The target is a MarR family DNA-binding transcriptional regulator from Eubacteriales, possibly just one domain of it.

Target sequence: MKQFLIKQIFATVFSLNNKIQEESNKLSGKITLRQFMLMLAVEHIPSGERSYNMLAKKLGTTKQNAKQLVESLQRKQYVCIEPHATDKRAVNISLTPAGLQAALEFAEASDGFLNRAAEKFTTEELEQLWALLKRFYAFDGIEMDGFDNHEEETE

Starting binder: MLRRERREAILELLDVIEEMDDEDDARRILRMILRYFFGIDRDETKDMDVEELIRMIRRLLRR

Backbone model:
């Protein structure tokens, strides 16, 4: 039973990722889901700690893929990159006004399908699902770095 | 508390928005900023004009 269930969950995550990407392809002509997630990762890592390795870790992907996403966003003028004088692995990357606007438009366009998906669950079920997915992500001992920092806290 | 670079990015976007000719587009973007960065519902901003929205965002950024 346990082996059957973990295999089903693995297969379900694969299909779910493909389904989410297909829904996202319907939403935007400016950026892809992967580009949006890269910009979200930039916003969730303090500027002095950004590197291609840290961006890749935040997204669960490779350093090479993270670098390719950054370069594609730079070509669209959605991010700016400046050299970091003291740490050669660090990148001084930030969103431009156009990039921030594109990210906000993507977020707005995605509300519809996120709301439809959420209608299938209670808040308690979503909290439990999120905790269990984080545990699954950590199957190799590497914790999900996540996007659970509050950015709306004000003083 | 809002990160410094996030505040600067929003302020730069406000400067771009103030140069926009399309008032409806400007309102849409300003209301998205309020919704996604400050948790302010669409219902709370639906009757505000561009000038009011900009003032509100600038005030919230000063906290």
């Amino acid at each position: 039973m346990k082996q059957f269930l973990i295999k089903q969950i693995f297969a379900t995550v694969f299909s779910l990722n493909n389904k989410i990407q297909e829904e996202s392809n319907k939403l935007s002509g400016k950026i892809t889901l992967r580009q949006f997630m890269l910009m979200l990762a930039v916003e969730h890592i303090p500027s002095g700690e950004r590197s291609y390795n840290m961006l890749a870790k935040k997204l669960g992907t490779t350093k090479q893929n993270a670098k390719q996403l950054v370069e594609s966003l730079q070509r669209k003028q959605y991010v700016c990159i400046e050299p970091h004088a003291t740490d050669k692995r660090a990148v001084n990357i930030s969103l431009t006004p156009a990039g921030l606007q594109a990210a906000l438009e993507f977020a707005e366009a995605s509300d519809g399908f996120l709301n439809r998906a959420a209608e299938k669950f209670t808040t308690e079920e979503l909290e439990q699902l999120w905790a269990l997915l984080k545990r699954f992500y950590a199957f190799d001992g590497i914790e999900m770095d996540g996007f659970d920092n509050h950015e709306e806290e004000t003083e | 508390m809002l990160r410094r670079e996030r505040r600067e990015a929003i302020l730069e976007l406000l400067d771009v928005i103030e140069e926009m000719d399309d008032e409806d587009d400007a309102r849409r973007i300003l209301r998205m900023i309020l919704r996604y960065f400050f948790g302010i519902d669409r219902d709370e901003t639906k009757d505000m004009d561009v000038e009011e929205l900009i003032r509100m965002i600038r005030r919230l950024l000063r906290r």

All structures and binding effects here are computed predictions, not measurements.

The first variant combined R3K, F37L and F38K, and was predicted to bind far more loosely than the starting design. The binder's loop residue R3 had hydrogen-bonded to the backbone of target E43 and rested on H44, while F37, in helix 2, lay against target L100 and L104. F38 had no steady contact. The variant could not be placed reliably, so the cause stayed unclear.

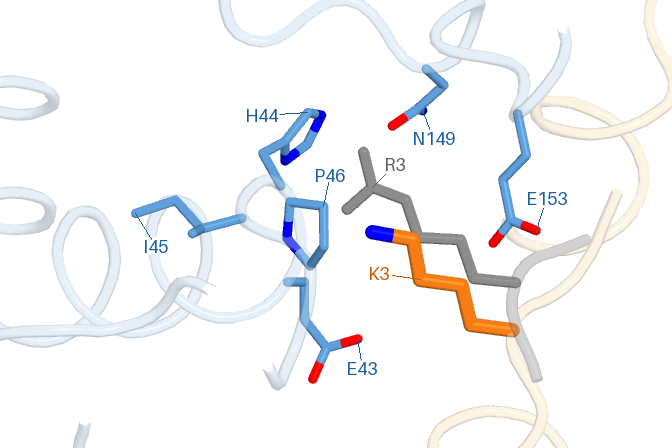
R3K near target E43, H44 and P46, with the old side chain gray, the new one orange and target residues blue. Dashes in these pictures mark polar contacts in a single prediction; a bond that most other predictions lack is treated as absent in the text.

M1N, M32K, I33L and F38H together appeared to impair predicted binding severely. Only M32 had been much involved, lying against target L104, E105 and E108 from helix 2. Lysine may suit that partly greasy spot poorly, but with four changes and no dependable pose, that was a guess.

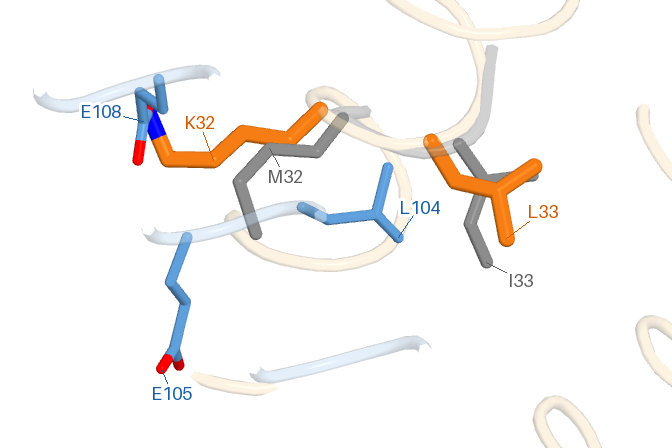
M32K and I33L laid onto the earlier pose, beside target L104, E105 and E108.

For R3Q, L13I, R28Y and F38Y, the computed effect was strongly unfavorable. The binder's L13, in helix 1, had covered target P97 and L100, and R28, in helix 2, had formed salt bridges with target E105 and E108. Tyrosine cannot replace that charge pairing, though no reliable complex emerged to show what mattered.

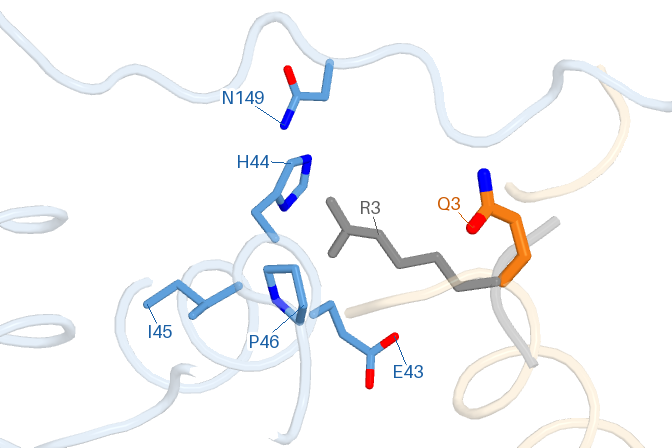
R3Q laid onto the earlier pose, near target E43, H44 and P46.

The variant with R3K, R28M and R63W was expected to bind more loosely than the starting design. It altered R3 again and removed the charge facing target E105 and E108, while the binder's terminal R63 had made no lasting contact. Its placement was uncertain too.

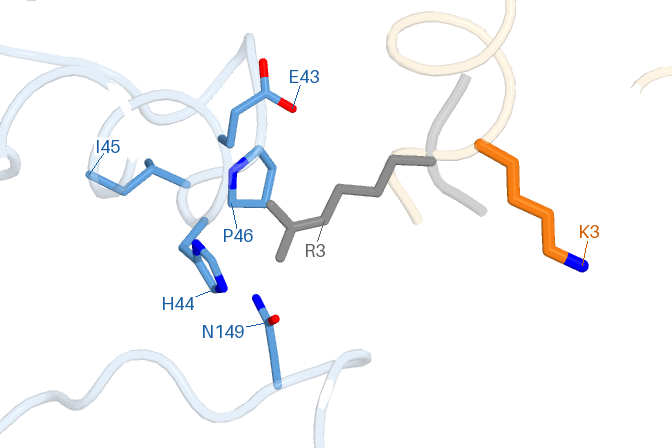
R3K beside target E43, H44, I45 and P46.

L2Q, R35K and F37V appeared to weaken binding in the prediction. The binder's L2 had only grazed the target's tail, and R35, in helix 2, had paired with target D111. Lysine keeps that charge, whereas valine offers target L100 and L104 much less surface than phenylalanine. That might explain the loss, but there was no trustworthy pose to check.

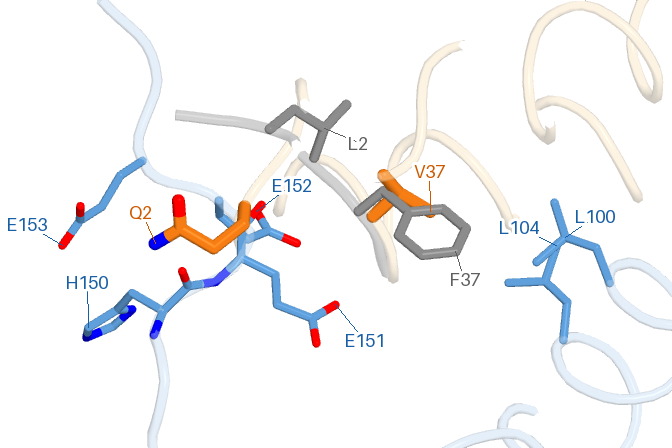
L2Q and F37V laid onto the earlier pose, with target L100, L104 and H150 through E153.

The predicted effect of R6Q, V16E, R28K and M32K was very unfavorable. In helix 1, R6 had formed salt bridges with target E43 and E151, and V16 had touched target P97. The changes removed that charge and put charged groups at two hydrophobic contacts, positions 16 and 32. No convincing binding mode was found.

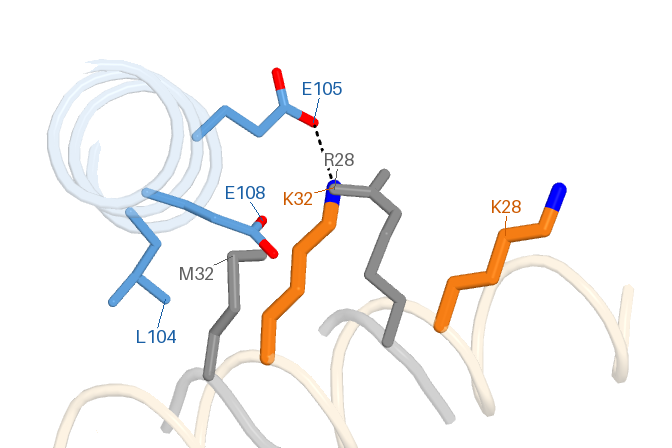
M32K and R28K beside target L104, E105 and E108.

R6N alone was predicted to bind more tightly, and it became the best design so far. The salt bridges to target E43 and E151 disappeared, and the asparagine only brushed E43 and N149. The contacts did not explain the gain, although a shorter side chain may simply have been easier to accommodate.

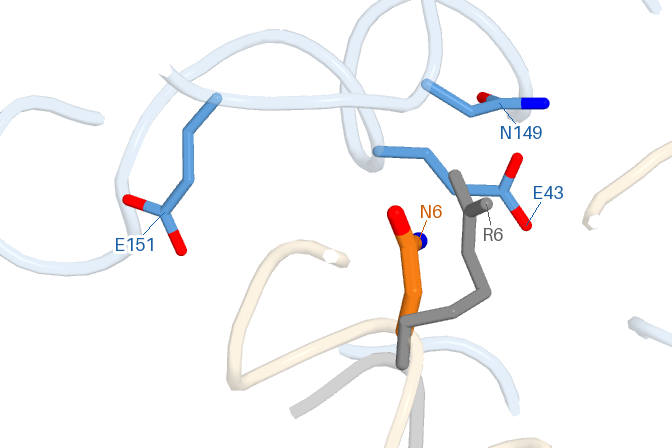
R6N near target E43, N149 and E151.

Added to that design, R3S, R35E and Y36W appeared to damage modelled binding badly. The binder's R3 had rested on target H44 and E151. Y36, in helix 2, had lain against target L104, A107 and E108 and hydrogen-bonded to D111 and the A107 backbone. Tryptophan lacks its hydroxyl, and R35E swapped attraction to target D111 for likely repulsion. Without a reliable pose, these effects could not be separated.

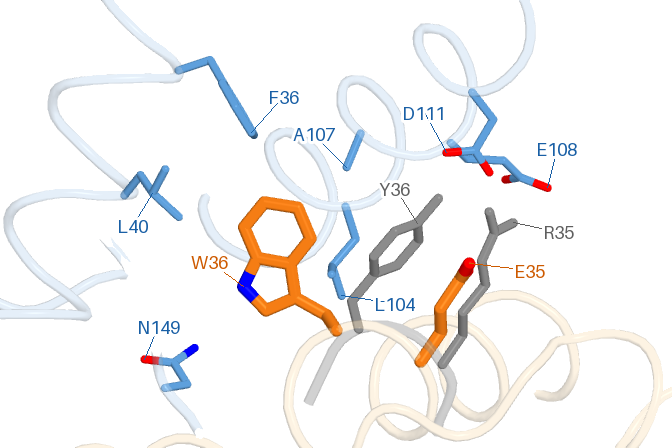
Y36W and R35E near target L104, A107, E108 and D111.

For A9L, I17L, M20R and R42K, the computed effect was strongly favorable, and all four were carried forward. In helix 1, A9 had hardly reached target L100, but leucine spread across L95, T96, P97 and L100, plausibly filling spare hydrophobic space. In the binder's loops, R20 gained a hydrogen bond to target Q101, and the salt bridge from position 42 moved from target D111 to E108. L17 stayed off the interface.

Elsewhere, the binder's R3 picked up target P46 and N6 bonded to the E43 backbone, while V16 left P97 and binder D25 came near the like-charged target E105. This variant alone could not assign the credit.

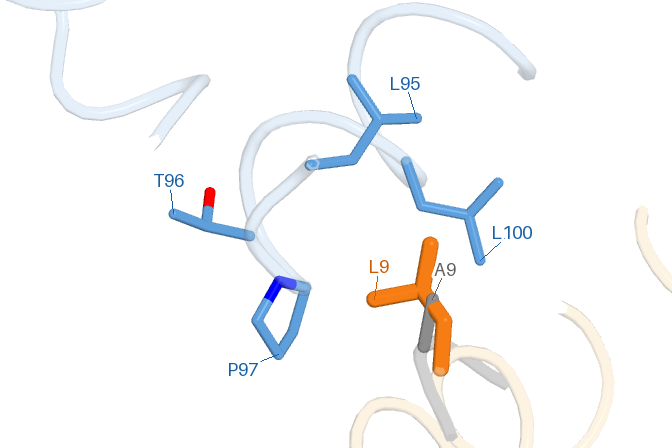
A9L against target L95, T96, P97 and L100.

N6Q was expected to bind more loosely than the best design so far. Glutamine lost the hydrogen bond to the backbone of target E43, and the binder's E5 lost its hold on target S47, although R3 gained a bond to the E43 backbone. With the same amide on a longer side chain, reach seemed to be the problem.

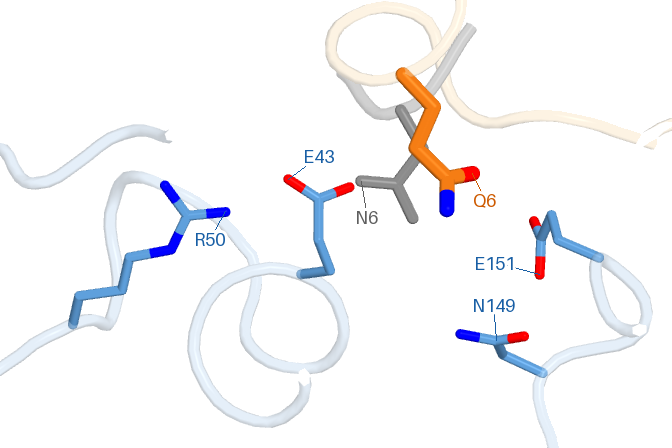
N6Q near target E43, R50, N149 and E151.

L9A, I33T and R35V appeared to cut predicted binding sharply. Alanine gave up the packing across target L95 to L100, and valine lost the salt bridge to target D111. Position 33 only skimmed target L104 either way. The binder's V16 returned to P97, but N6 lost its E43 bond. Either position 9 or position 35 could have driven the drop.

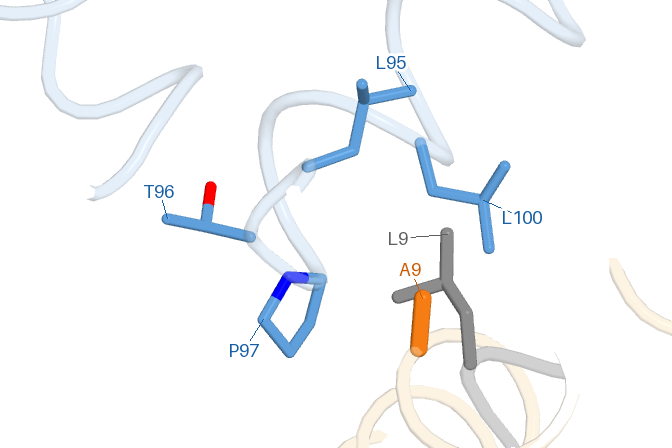
L9A facing target L95, T96, P97 and L100.

The modelled effect of L9K alone was strongly unfavorable, and the binder no longer had a credible pose. Placing a charge where leucine had covered target L95, T96, P97 and L100 probably spoiled a largely nonpolar contact.

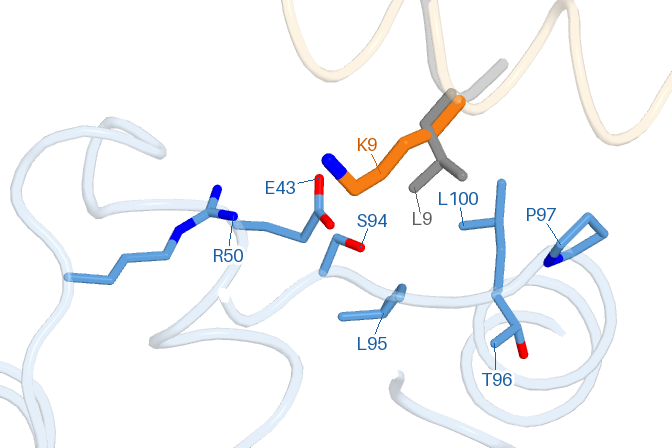
L9K near target L95, T96, P97 and L100.

L9Q was predicted to bind far more loosely than the best design so far. Of leucine's partners, glutamine kept only target L95. The binder's V16 regained P97, but R3 lost E151 and N6 lost its E43 bond. Since even a neutral side chain of similar size fell short, position 9 seemed to need hydrophobic bulk.

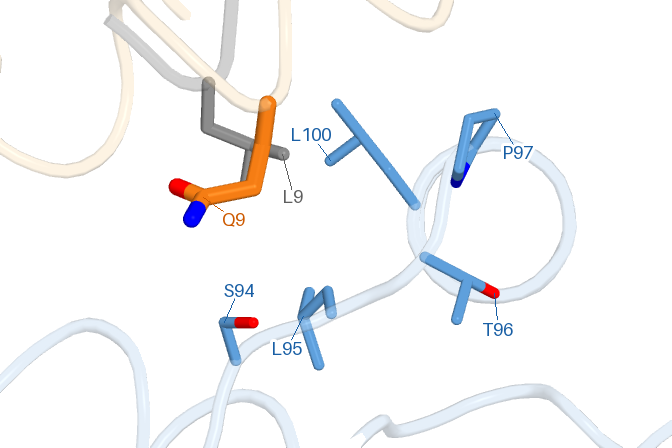
L9Q beside target L95, T96, P97 and L100.

M32R appeared to impair predicted binding severely, leaving no dependable pose. Arginine might look like a natural partner for target E105 and E108, but methionine had been packing against those residues and L104. The spot probably needed a nonpolar side chain, which would also fit both earlier M32K variants.

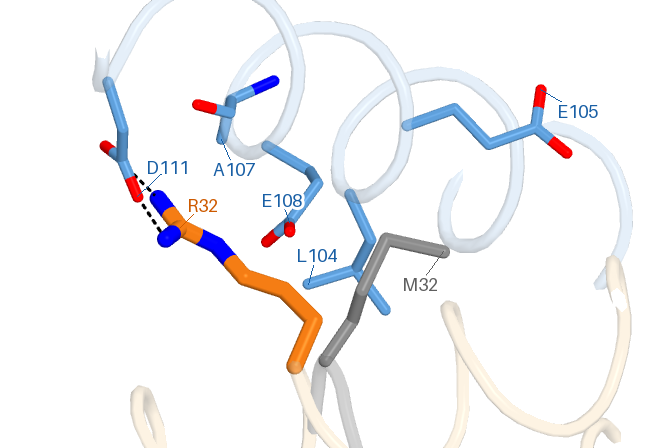
M32R near target L104, E105 and E108.

For M1L, L2D and F37L, the computed effect was very unfavorable. The binder lost the backbone hydrogen bond from M1 to target E151, the packing of L2 on N149 and that of R3 on E151. Aspartate also added negative charge near an acidic part of the target. L37 still touched target L100 and gained L104, and binder D25 moved away from E105. The contacts therefore pointed toward the N-terminus, without clearing F37L.

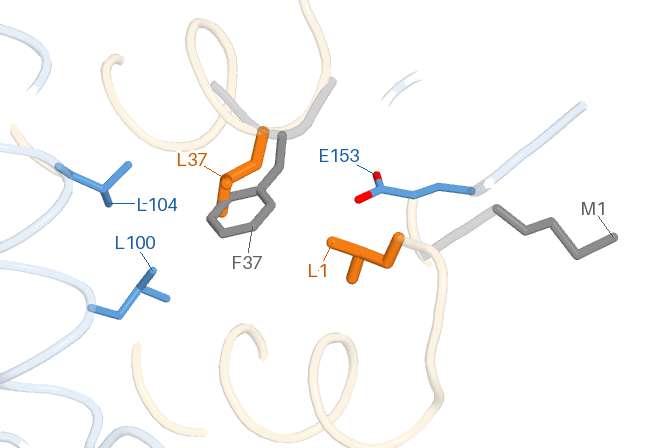
M1L and F37L with target L100, L104 and E153, the old binder laid onto the new pose.

E5H, N6Y and R20H were expected to loosen binding relative to the best design so far. The binder's H5 traded target S47 for hydrogen bonds and packing with E43, while Y6 leaned on E43 without asparagine's backbone bond. H20 no longer reached target Q101, and R3 lost E151. The new contacts apparently did not repay those losses.

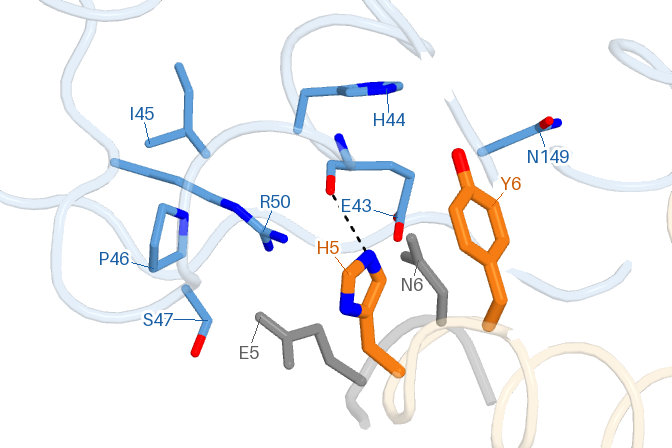
E5H and N6Y near target E43, S47 and R50.

E12R, R35K and F37Y appeared to improve predicted binding, and all three were kept. In helix 1, R12 settled onto target P97, which glutamate had only grazed. K35 preserved the salt bridge to target D111. Y37 lay against target L100 and L104 and hydrogen-bonded to E43, suggesting that a ring with a polar tip suited this border between greasy and acidic surface. The binder's E5 lost its bond to the S47 backbone. None of the three changes was tested alone.

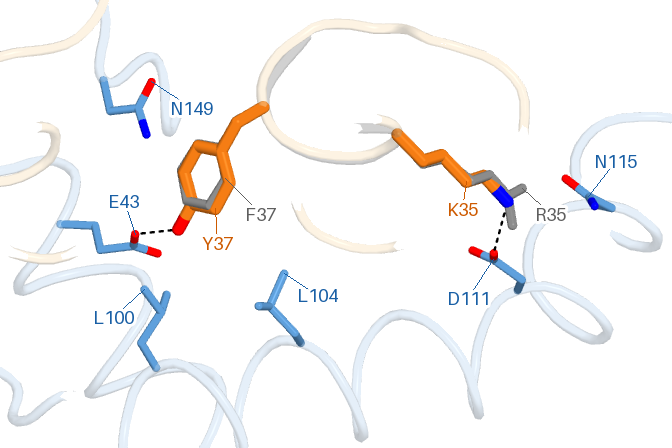
F37Y and R35K near target E43, L100, L104 and D111.

That variant was the best overall, carrying R6N, A9L, E12R, I17L, M20R, R35K, F37Y and R42K. It had a confidently modelled interface and was predicted to bind far better than the start.

Final binder: MLRRENRELILRLLDVLEERDDEDDARRILRMILKYYFGIDKDETKDMDVEELIRMIRRLLRR

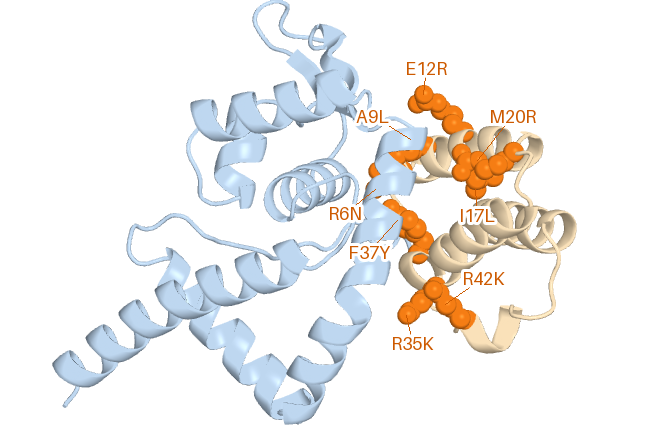
The final complex, with the target pale blue, the binder pale orange and side chains that differ from the start as orange spheres.

For this target, the predictions favor nonpolar coverage of the surface formed by L95, P97, L100 and L104. The clearest evidence was for leucine at binder position 9 and methionine at 32, with L13, I29, Y36 and Y37 completing the contact. Around the edge, they favor a short amide at binder position 6, near target E43. The best design also had R20 bonding to target Q101, positive residues at 28, 35 and 42 facing target E105, E108 and D111, and an N-terminus held against target H44, P46 and E151, though these features were only tested in combination.

The predictions argue against polar or charged residues at binder position 9, positive charge at 32 and longer side chains at 6. More tentatively, they disfavor losing the positive charge at 28 or 35, or disturbing the first three residues.